# Tuning an antibody Fv against an IS3/IS911 family transposase

The target is a transposase IS3/IS911 family protein from Betaproteobacteria.

Target sequence: MMNNKPTSGRRQRRVHSPEFKAKVALAALREDKTLAELSQQYALHPTQITEWKRQLLEYAADGCMTSS

Starting Fv, with VH and VL each numbered sequentially: VH: QVQLKQSGPGLVQPSQSLSITCTVSGFDLSLYIIHWVRQSPGKGLEWLGLIFIIGTTHYSPAFISRLSISEDNSKSQVFFKMNSLQADDTAIYFCARTPPFSPNRAMIYWGQGTSVTVSS VL: DIVMTQSQKFMSTTVGDRVSITCKASQNINNYLAWYQQKPGQSPKLLIYSASNRHTGVPDRFTGSGSGTDFTLTISNMQSEDLADYFCQQDYRRSLYTFGGGTKLEIK

Computed backbone of the complex, before any changes:
């Protein structure tokens, strides 16, 4: 009996907890380490770290902007 | 497990200050937002303010002139102080936690509440 | 300030009924609305976040709907443990939250 494969092309995405995102964003904000050093330390692409830092600053200032 | 435990006096004289401490456990306070909310029979639930994870505070416009929120992350404590209490400030005061990076912005974890009576 | 209005302060119901509690925002808040249940002597408990998402452990009989300015919490097949106060709350502004005035469910 032959089983059909699951739909091809599906990717597993890494899910990051809110707490982990906050930790990384805070580390980026402190600027004790370069973006490259943080990327290596947390195993994250630098653009992800930059985006989380931006979100943290927006949240602190008043994160009630229309998201889109 | 996540816990928020509140302390503070239950009886306050008119025009005096109210101080409540919210002591947290089971999470790193420096990574979360702590809100203060009160509940009275006449006004229901009222949001009072918050302290954000970089120490920034935001207050409801109705309370900004007499409310101060601060924290000591090394002690896992958030401090609520409100000045110039009057009879209509009689309420149950709650602290509550929200995460900064979740699509769920709602308050899942609450303190047990501090019942405050302002004697007239 | 974003004002949240629950026009009915009290609603009479019986076990097995379908009950709808409404909440109206003074401006568009997209789907940034939560519903809480509160019983006497207890802290509020989250039921629904983002207008329609049930929080973990919340029974299927609780359904949130709406967006923009008009929101509804529906309780199908009311149970005795569902007799409580219900509050809506906007979290559109992460720096300024506001609650509705509440709706108390009572036995007919």
């Amino acid at each position: 009996m032959m089983n059909n494969k699951p739909t091809s092309g599906r990717r597993q995405r890494r899910v990051h907890s809110p707490e982990f995102k906050a930790k990384v964003a805070l580390a980026a904000l402190r600027e004790d380490k370069t973006l490259a050093e943080l990327s290596q330390q947390y195993a994250l692409h630098p653009t992800q770290i930059t985006e989380w830092k931006r979100q943290l600053l927006e949240y602190a200032a008043d994160g009630c902007m229309t998201s889109s | 497990q996540v816990q928020l435990k509140q302390s503070g006096p239950g009886l306050v004289q008119p025009s005096q200050s109210l101080s409540i401490t919210c002591t947290v456990s089971g999470f790193d306070l420096s990574l979360y937002i702590i809100h203060w909310v009160r509940q009275s029979p006449g006004k229901g639930l009222e949001w009072l303010g918050l302290i954000f994870i970089i120490g920034t505070t935001h207050y409801s416009p109705a309370f900004i002139s007499r409310l101060s929120i601060s924290e000591d992350n090394s002690k896992s404590q958030v401090f609520f102080k409100m000045n110039s209490l009057q009879a209509d400030d009689t309420a149950i005061y709650f602290c509550a936690r929200t995460p900064p990076f979740s699509p769920n912005r709602a308050m899942i974890y609450w303190g047990q509440g501090t019942s405050v009576t302002v004697s007239s | 300030d974003i004002v949240m209005t629950q026009s009915q302060k009290f609603m009479s119901t019986t076990v097995g009924d379908r009950v709808s509690i409404t909440c109206k925002a003074s401006q568009n808040i997209n789907n940034y609305l939560a519903w809480y249940q509160q019983k006497p002597g207890q802290s509020p408990k989250l039921l629904i976040y983002s207008a329609s998402n049930r929080h973990t452990g919340v029974p299927d009989r609780f359904t949130g709907s709406g967006s923009g300015t008009d929101f509804t919490l529906t309780i199908s097949n009311m149970q005795s443990e569902d007799l409580a106060d219900y509050f809506c709350q906007q979290d559109y502004r992460r720096s300024l939250y506001t609650f509705g005035g509440g709706t108390k469910l009572e036995i007919k």

The structures and binding effects described here all come from calculation, not from experiment.

## The CDR-H3 tip and its neighbors

What happens when VH F101L in CDR-H3 is paired with VL S95G in CDR-L3? Predicted binding is essentially unchanged, so the starting design remains the incumbent, the best design so far. VH Phe101 lies against target Pro18, Lys21, Ala22, Ala25, Trp52, Gln55 and Leu56. Leucine keeps part of this largely nonpolar pocket but lets go of Pro18, Ala22 and Ala25, while glycine loses the hydrogen bond from VL Ser95 to target Asp62. A new salt bridge between VL Arg94 and target Glu58 may help offset the losses.

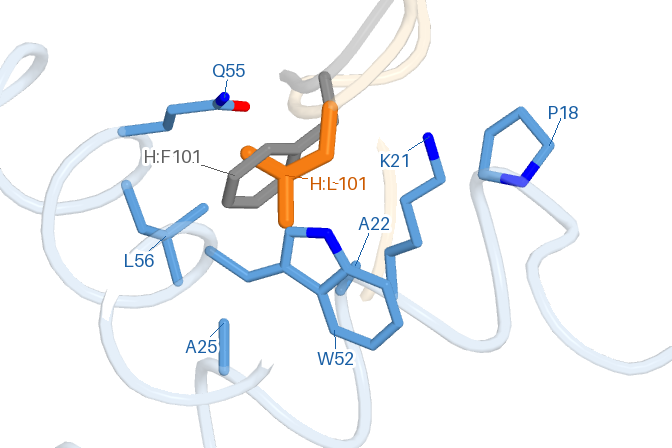
VH F101L, with the old side chain gray, the new one orange, and target residues including Pro18, Trp52 and Leu56 blue. Only one of the repeated predictions is pictured each time, with dashes for its possible hydrogen bonds; a bond that most other predictions lack is treated as absent in the text.

Can another ring serve in that pocket, as in VH F101H? The calculation strongly disfavors this variant and finds no reliable way to place it on the target. Histidine is flat like phenylalanine but smaller and more polar, and burying its nitrogens without hydrogen-bond partners is probably costly.

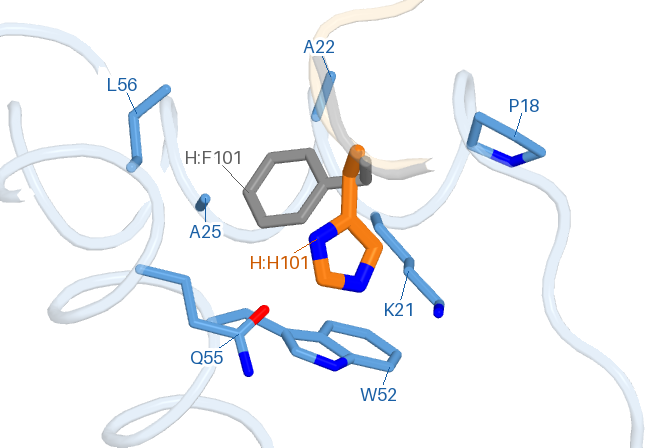
VH F101H, laid onto the incumbent's pose, near target Ala22, Trp52 and Leu56.

What about a negative charge next door, VH S102D? Predicted affinity is higher, and this variant becomes the incumbent. The serine rested against target Pro18, whereas the aspartate has no consistent partner on the target. Elsewhere, VH Tyr32 gains a hydrogen bond to target Glu19, and VH Pro100 loses contact with target Tyr59. The benefit may be indirect, through loop shape or charge, but the contacts do not settle it.

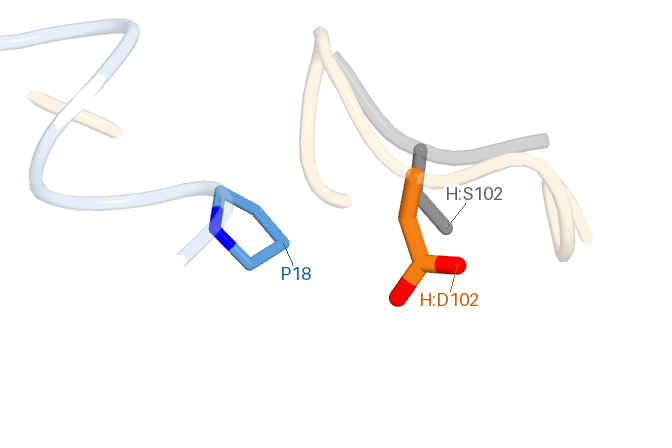
VH S102D beside target Pro18.

## CDR-H1 and CDR-H3 along the target helices

How does CDR-H1 respond to VH Y32L? Predicted binding is sharply reduced. VH Tyr32 both touched and hydrogen-bonded to target Glu19, and with leucine no dependable complex emerges. A branched hydrocarbon is plausibly a poorer neighbor for that carboxylate than a ring with a polar edge.

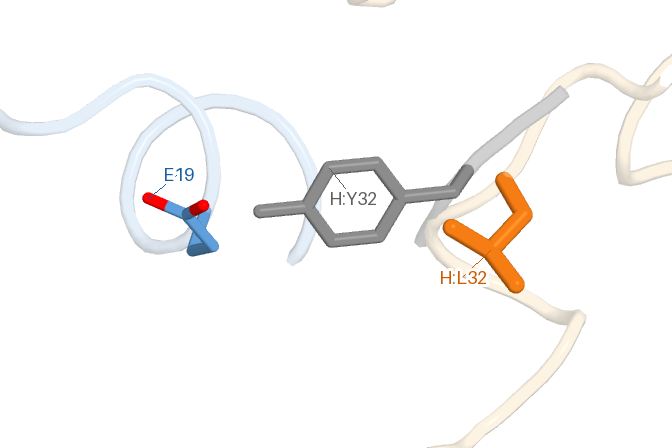
VH Y32L beside target Glu19.

Does a flexible nonpolar chain suit the CDR-H3 tip, as in VH F101M? The predicted effect is negative. Methionine still reaches target Lys21, Ala22, Trp52, Gln55 and Leu56, but misses Pro18 and Tyr59, both of which phenylalanine touches in the incumbent. VH Ile53 also parts from target Leu26. The slender chain seems to cover the pocket less fully than the ring.

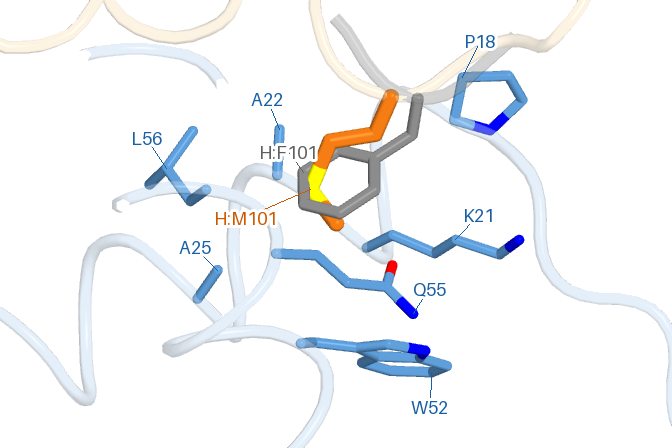
VH F101M among target Pro18, Lys21, Trp52 and Leu56.

What does shortening a CDR-H1 side chain by one carbon do, with VH L31V? Predicted affinity is lower. Valine meets the same target residues as leucine, Glu19, Ala22 and Lys23, but neighboring VH Tyr32 loses its hydrogen bond to Glu19. Branching closer to the backbone may change how the loop sits on the helix.

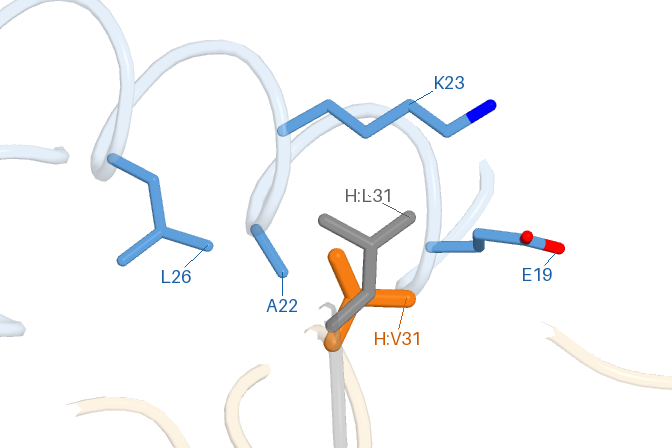
VH L31V facing target Glu19, Ala22, Lys23 and Leu26.

And if CDR-H3 receives a bulkier side chain, through VH P100L? The calculation disfavors the swap. Leucine keeps proline's contact with target Ala22 and adds Leu56, but VH Ile54 comes away from target Ala60. The extra bulk may nudge other parts of the interface out of place, so a new contact need not be a net gain.

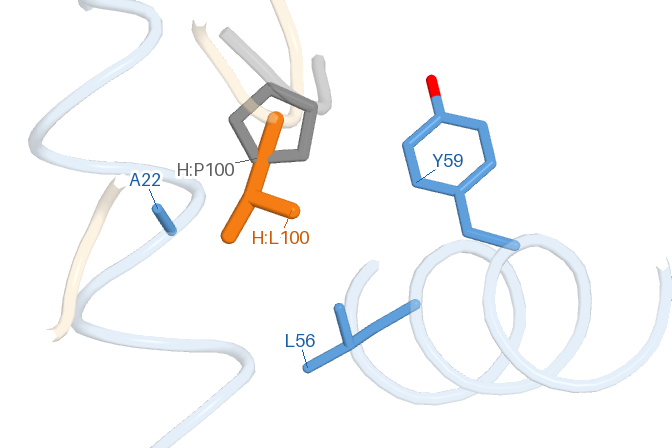
VH P100L near target Ala22, Leu56 and Tyr59.

How does VH L31V fare alongside VH F101R? The predicted effect is strongly negative, and the variant has no credible bound arrangement. Arginine would bring a charge into the site that VH Phe101 filled, close to the like-charged target Lys21. That is a likely problem, although the valine swap was already unfavorable alone.

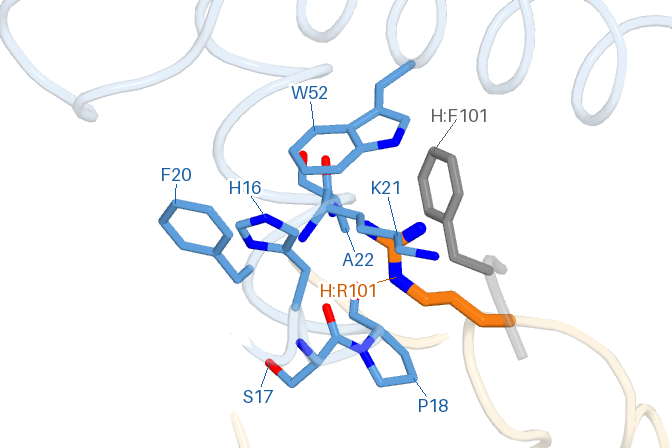
VH F101R, laid onto the incumbent's pose, near target Pro18, Phe20, Lys21 and Trp52.

## CDR-L3, CDR-H2 and the rim

What follows from trimming a CDR-L3 arginine, with VL R94A? Predicted binding is about the same, and the incumbent stays. Alanine still touches target Tyr59, and its backbone forms hydrogen bonds with Tyr59 and with the backbone of target Gly63. VH Ile33 also picks up Tyr59, while VH Phe101 trades it for target Met65. The long charged side chain appears dispensable here.

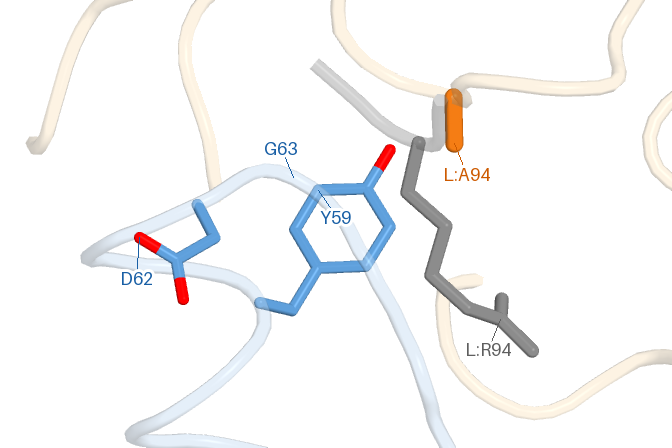
VL R94A with target Tyr59, Asp62 and Gly63.

What do two threonines bring, VH I54T in CDR-H2 and VL S95T in CDR-L3? Predicted binding is improved, and both join VH S102D in the incumbent. VH Thr54 leans on target Leu56, where isoleucine touched Ala60. VL Thr95 rests against target Asp62 without the serine's hydrogen bond to its backbone, and VH Tyr32 loses its hydrogen bond to target Glu19. These contacts offer no clear reason for the gain, and neither swap can be credited separately.

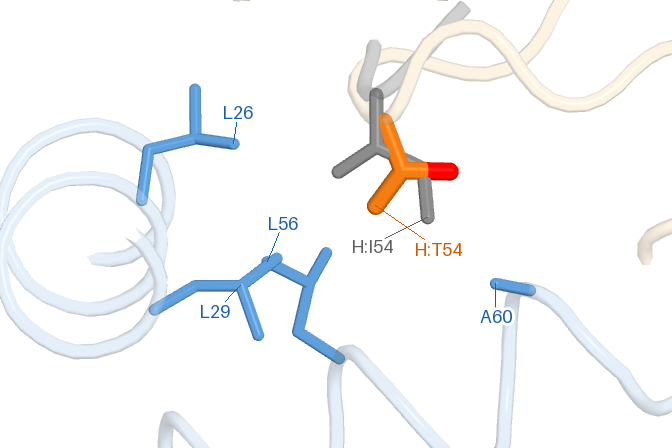
VH I54T near target Leu26, Leu29, Leu56 and Ala60.

In this new background, how does VH Y32V do? It lowers predicted affinity. Valine only grazes target Glu19, which tyrosine lay against, and a new salt bridge from VH Arg97 to Glu19 does not make up the difference. Since the incumbent already lacks the tyrosine's hydrogen bond, the ring's packing probably matters in itself.

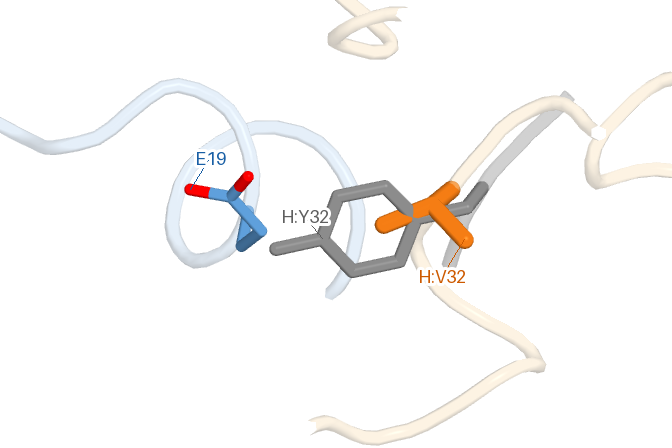
VH Y32V next to target Glu19.

Does removing a hydroxyl in CDR-L3, with VL Y92F, make a difference? Predicted affinity stays roughly level, and the swap is not kept. Neither ring makes lasting contact with the target, which fits a hydroxyl with little role at the interface.

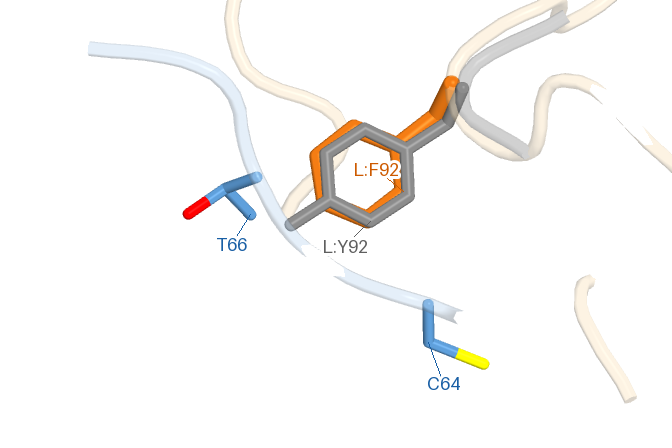
VL Y92F with target Cys64 and Thr66.

What if both tyrosines shrink, through VH Y32A and VL Y92V? This variant is heavily disfavored by the calculation, which cannot settle on a binding position. Alanine removes the ring that met target Glu19. VL Tyr92 had no regular target partner, though its ring may support the antibody's own loops, so either swap or both could be responsible.

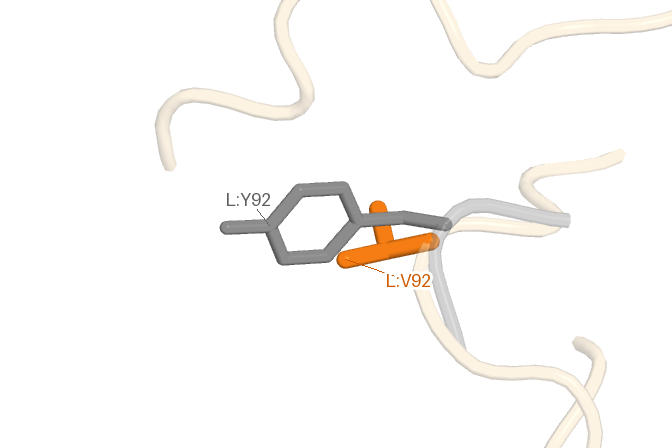
VL Y92V, laid onto the incumbent's pose, with no target residue near enough to draw.

How does a neutral polar side chain compare with arginine, in VL R94Q? The predicted effect is about neutral, and the incumbent is retained. Glutamine only brushes target Tyr59, where arginine made fuller contact. As with alanine, the result suggests that this side-chain contact contributes little.

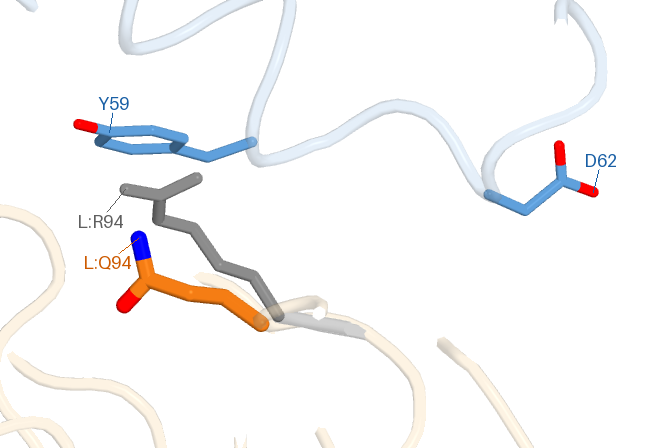
VL R94Q near target Tyr59 and Asp62.

## In and around the CDR3 loops

What comes of VH I108V in CDR-H3 together with VL D91Q in CDR-L3? Predicted binding is reduced. Neither position holds a steady contact with the target before or after, yet the Fv shifts on the target. One or both may help position the loops that do make contact.

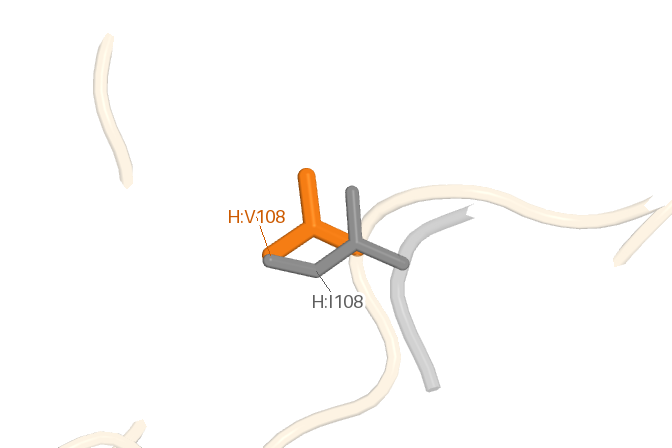
VH I108V, with no target residue near enough to draw.

How do VH Y32H and VH P100V perform together? The calculation favors the pair, and both enter the incumbent. Histidine keeps a polar ring against target Glu19. Valine lightly touches target Leu56 and Tyr59, much as proline skimmed Ala22 and Tyr59. The added contacts are in CDR-L3: VL Arg93 meets target Gly63, VL Arg94 meets target Asp62, and VL Thr95 hydrogen-bonds to the Asp62 backbone. The Fv may sit more snugly as a whole, but each swap's share is unknown.

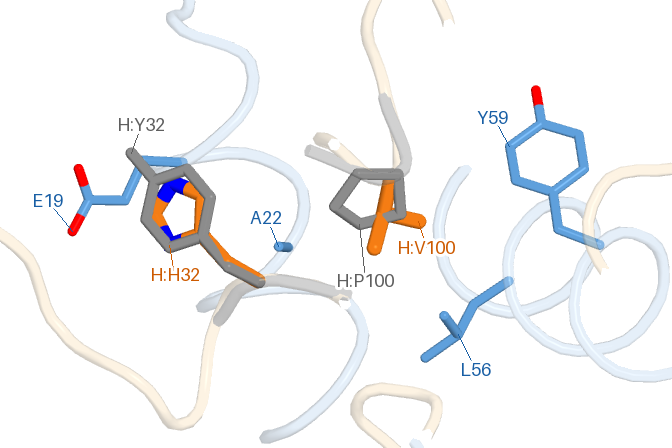
VH Y32H and VH P100V with target Glu19, Ala22, Leu56 and Tyr59.

What about two chemically conservative swaps, VH F101Y and VL R94K? Predicted affinity is far lower, and no trustworthy complex is found. In the incumbent, VH Phe101 spans the pocket from target Pro18 to Tyr59, while VL Arg94 touches target Tyr59 and Asp62. Because VL position 94 tolerated alanine and glutamine earlier, a buried tyrosine hydroxyl is the likelier cause, though this variant does not isolate it.

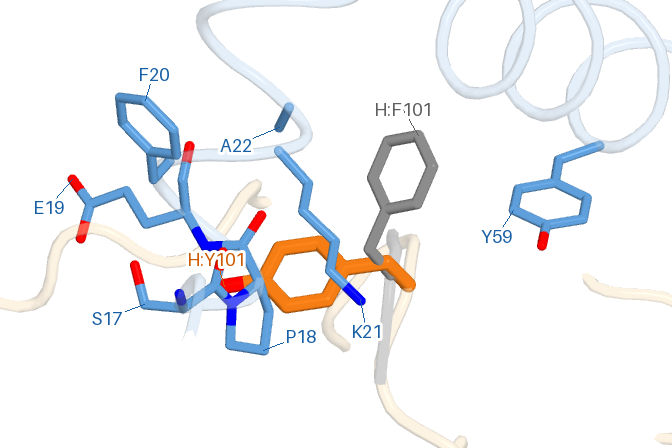
VH F101Y, laid onto the incumbent's pose, near target Pro18, Lys21, Ala22 and Tyr59.

## The whole interface

The best design overall carries VH Y32H, I54T, P100V and S102D, along with VL S95T. The calculation strongly favors it over the start, and its interface is predicted with moderate confidence.

Its sequence: VH: QVQLKQSGPGLVQPSQSLSITCTVSGFDLSLHIIHWVRQSPGKGLEWLGLIFITGTTHYSPAFISRLSISEDNSKSQVFFKMNSLQADDTAIYFCARTPVFDPNRAMIYWGQGTSVTVSS VL: DIVMTQSQKFMSTTVGDRVSITCKASQNINNYLAWYQQKPGQSPKLLIYSASNRHTGVPDRFTGSGSGTDFTLTISNMQSEDLADYFCQQDYRRTLYTFGGGTKLEIK

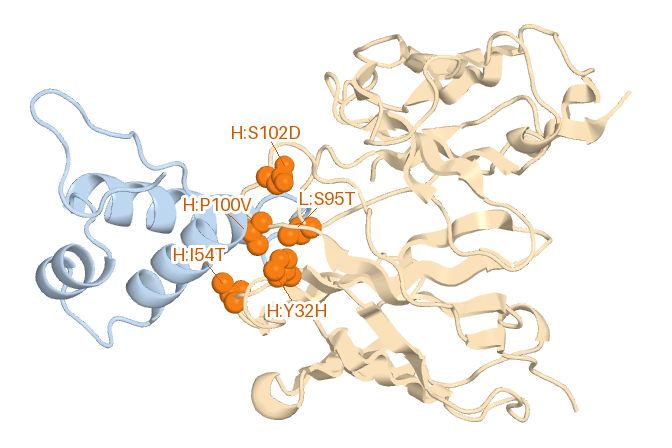
The final complex, with the target pale blue, the Fv pale orange, and side chains that differ from the start as orange spheres.

The predictions favor a nonpolar center anchored by VH Phe101, between the target helix bearing Pro18 and Ala22 and the one bearing Trp52 and Leu56. Leucine breaks even there in a paired swap, and methionine falls short. VH Leu31, preferred over valine, extends the packing along target Glu19, Ala22 and Lys23. VH Phe52 and Ile53 cover target Leu26, Leu56, Tyr59 and Ala60 between them, though neither is varied.

Around that center, the favored side chains are more polar. VH position 32 does best with a polar ring, tyrosine or histidine, against target Glu19. Aspartate is preferred to serine at VH 102, the threonines at VH 54 and VL 95 are favored as a pair, and VH Val100 is favored in company with His32. CDR-L3 holds target Asp62 through backbone hydrogen bonds and a salt bridge from VL Arg93, while the side chain at VL 94 seems to have some latitude.

The predictions argue against polar or charged groups at VH 101, aliphatic side chains at VH 32, and leucine at VH 100. They also advise care at VH Ile108 and VL Asp91, where changing both lowers predicted affinity even though neither steadily touches the target.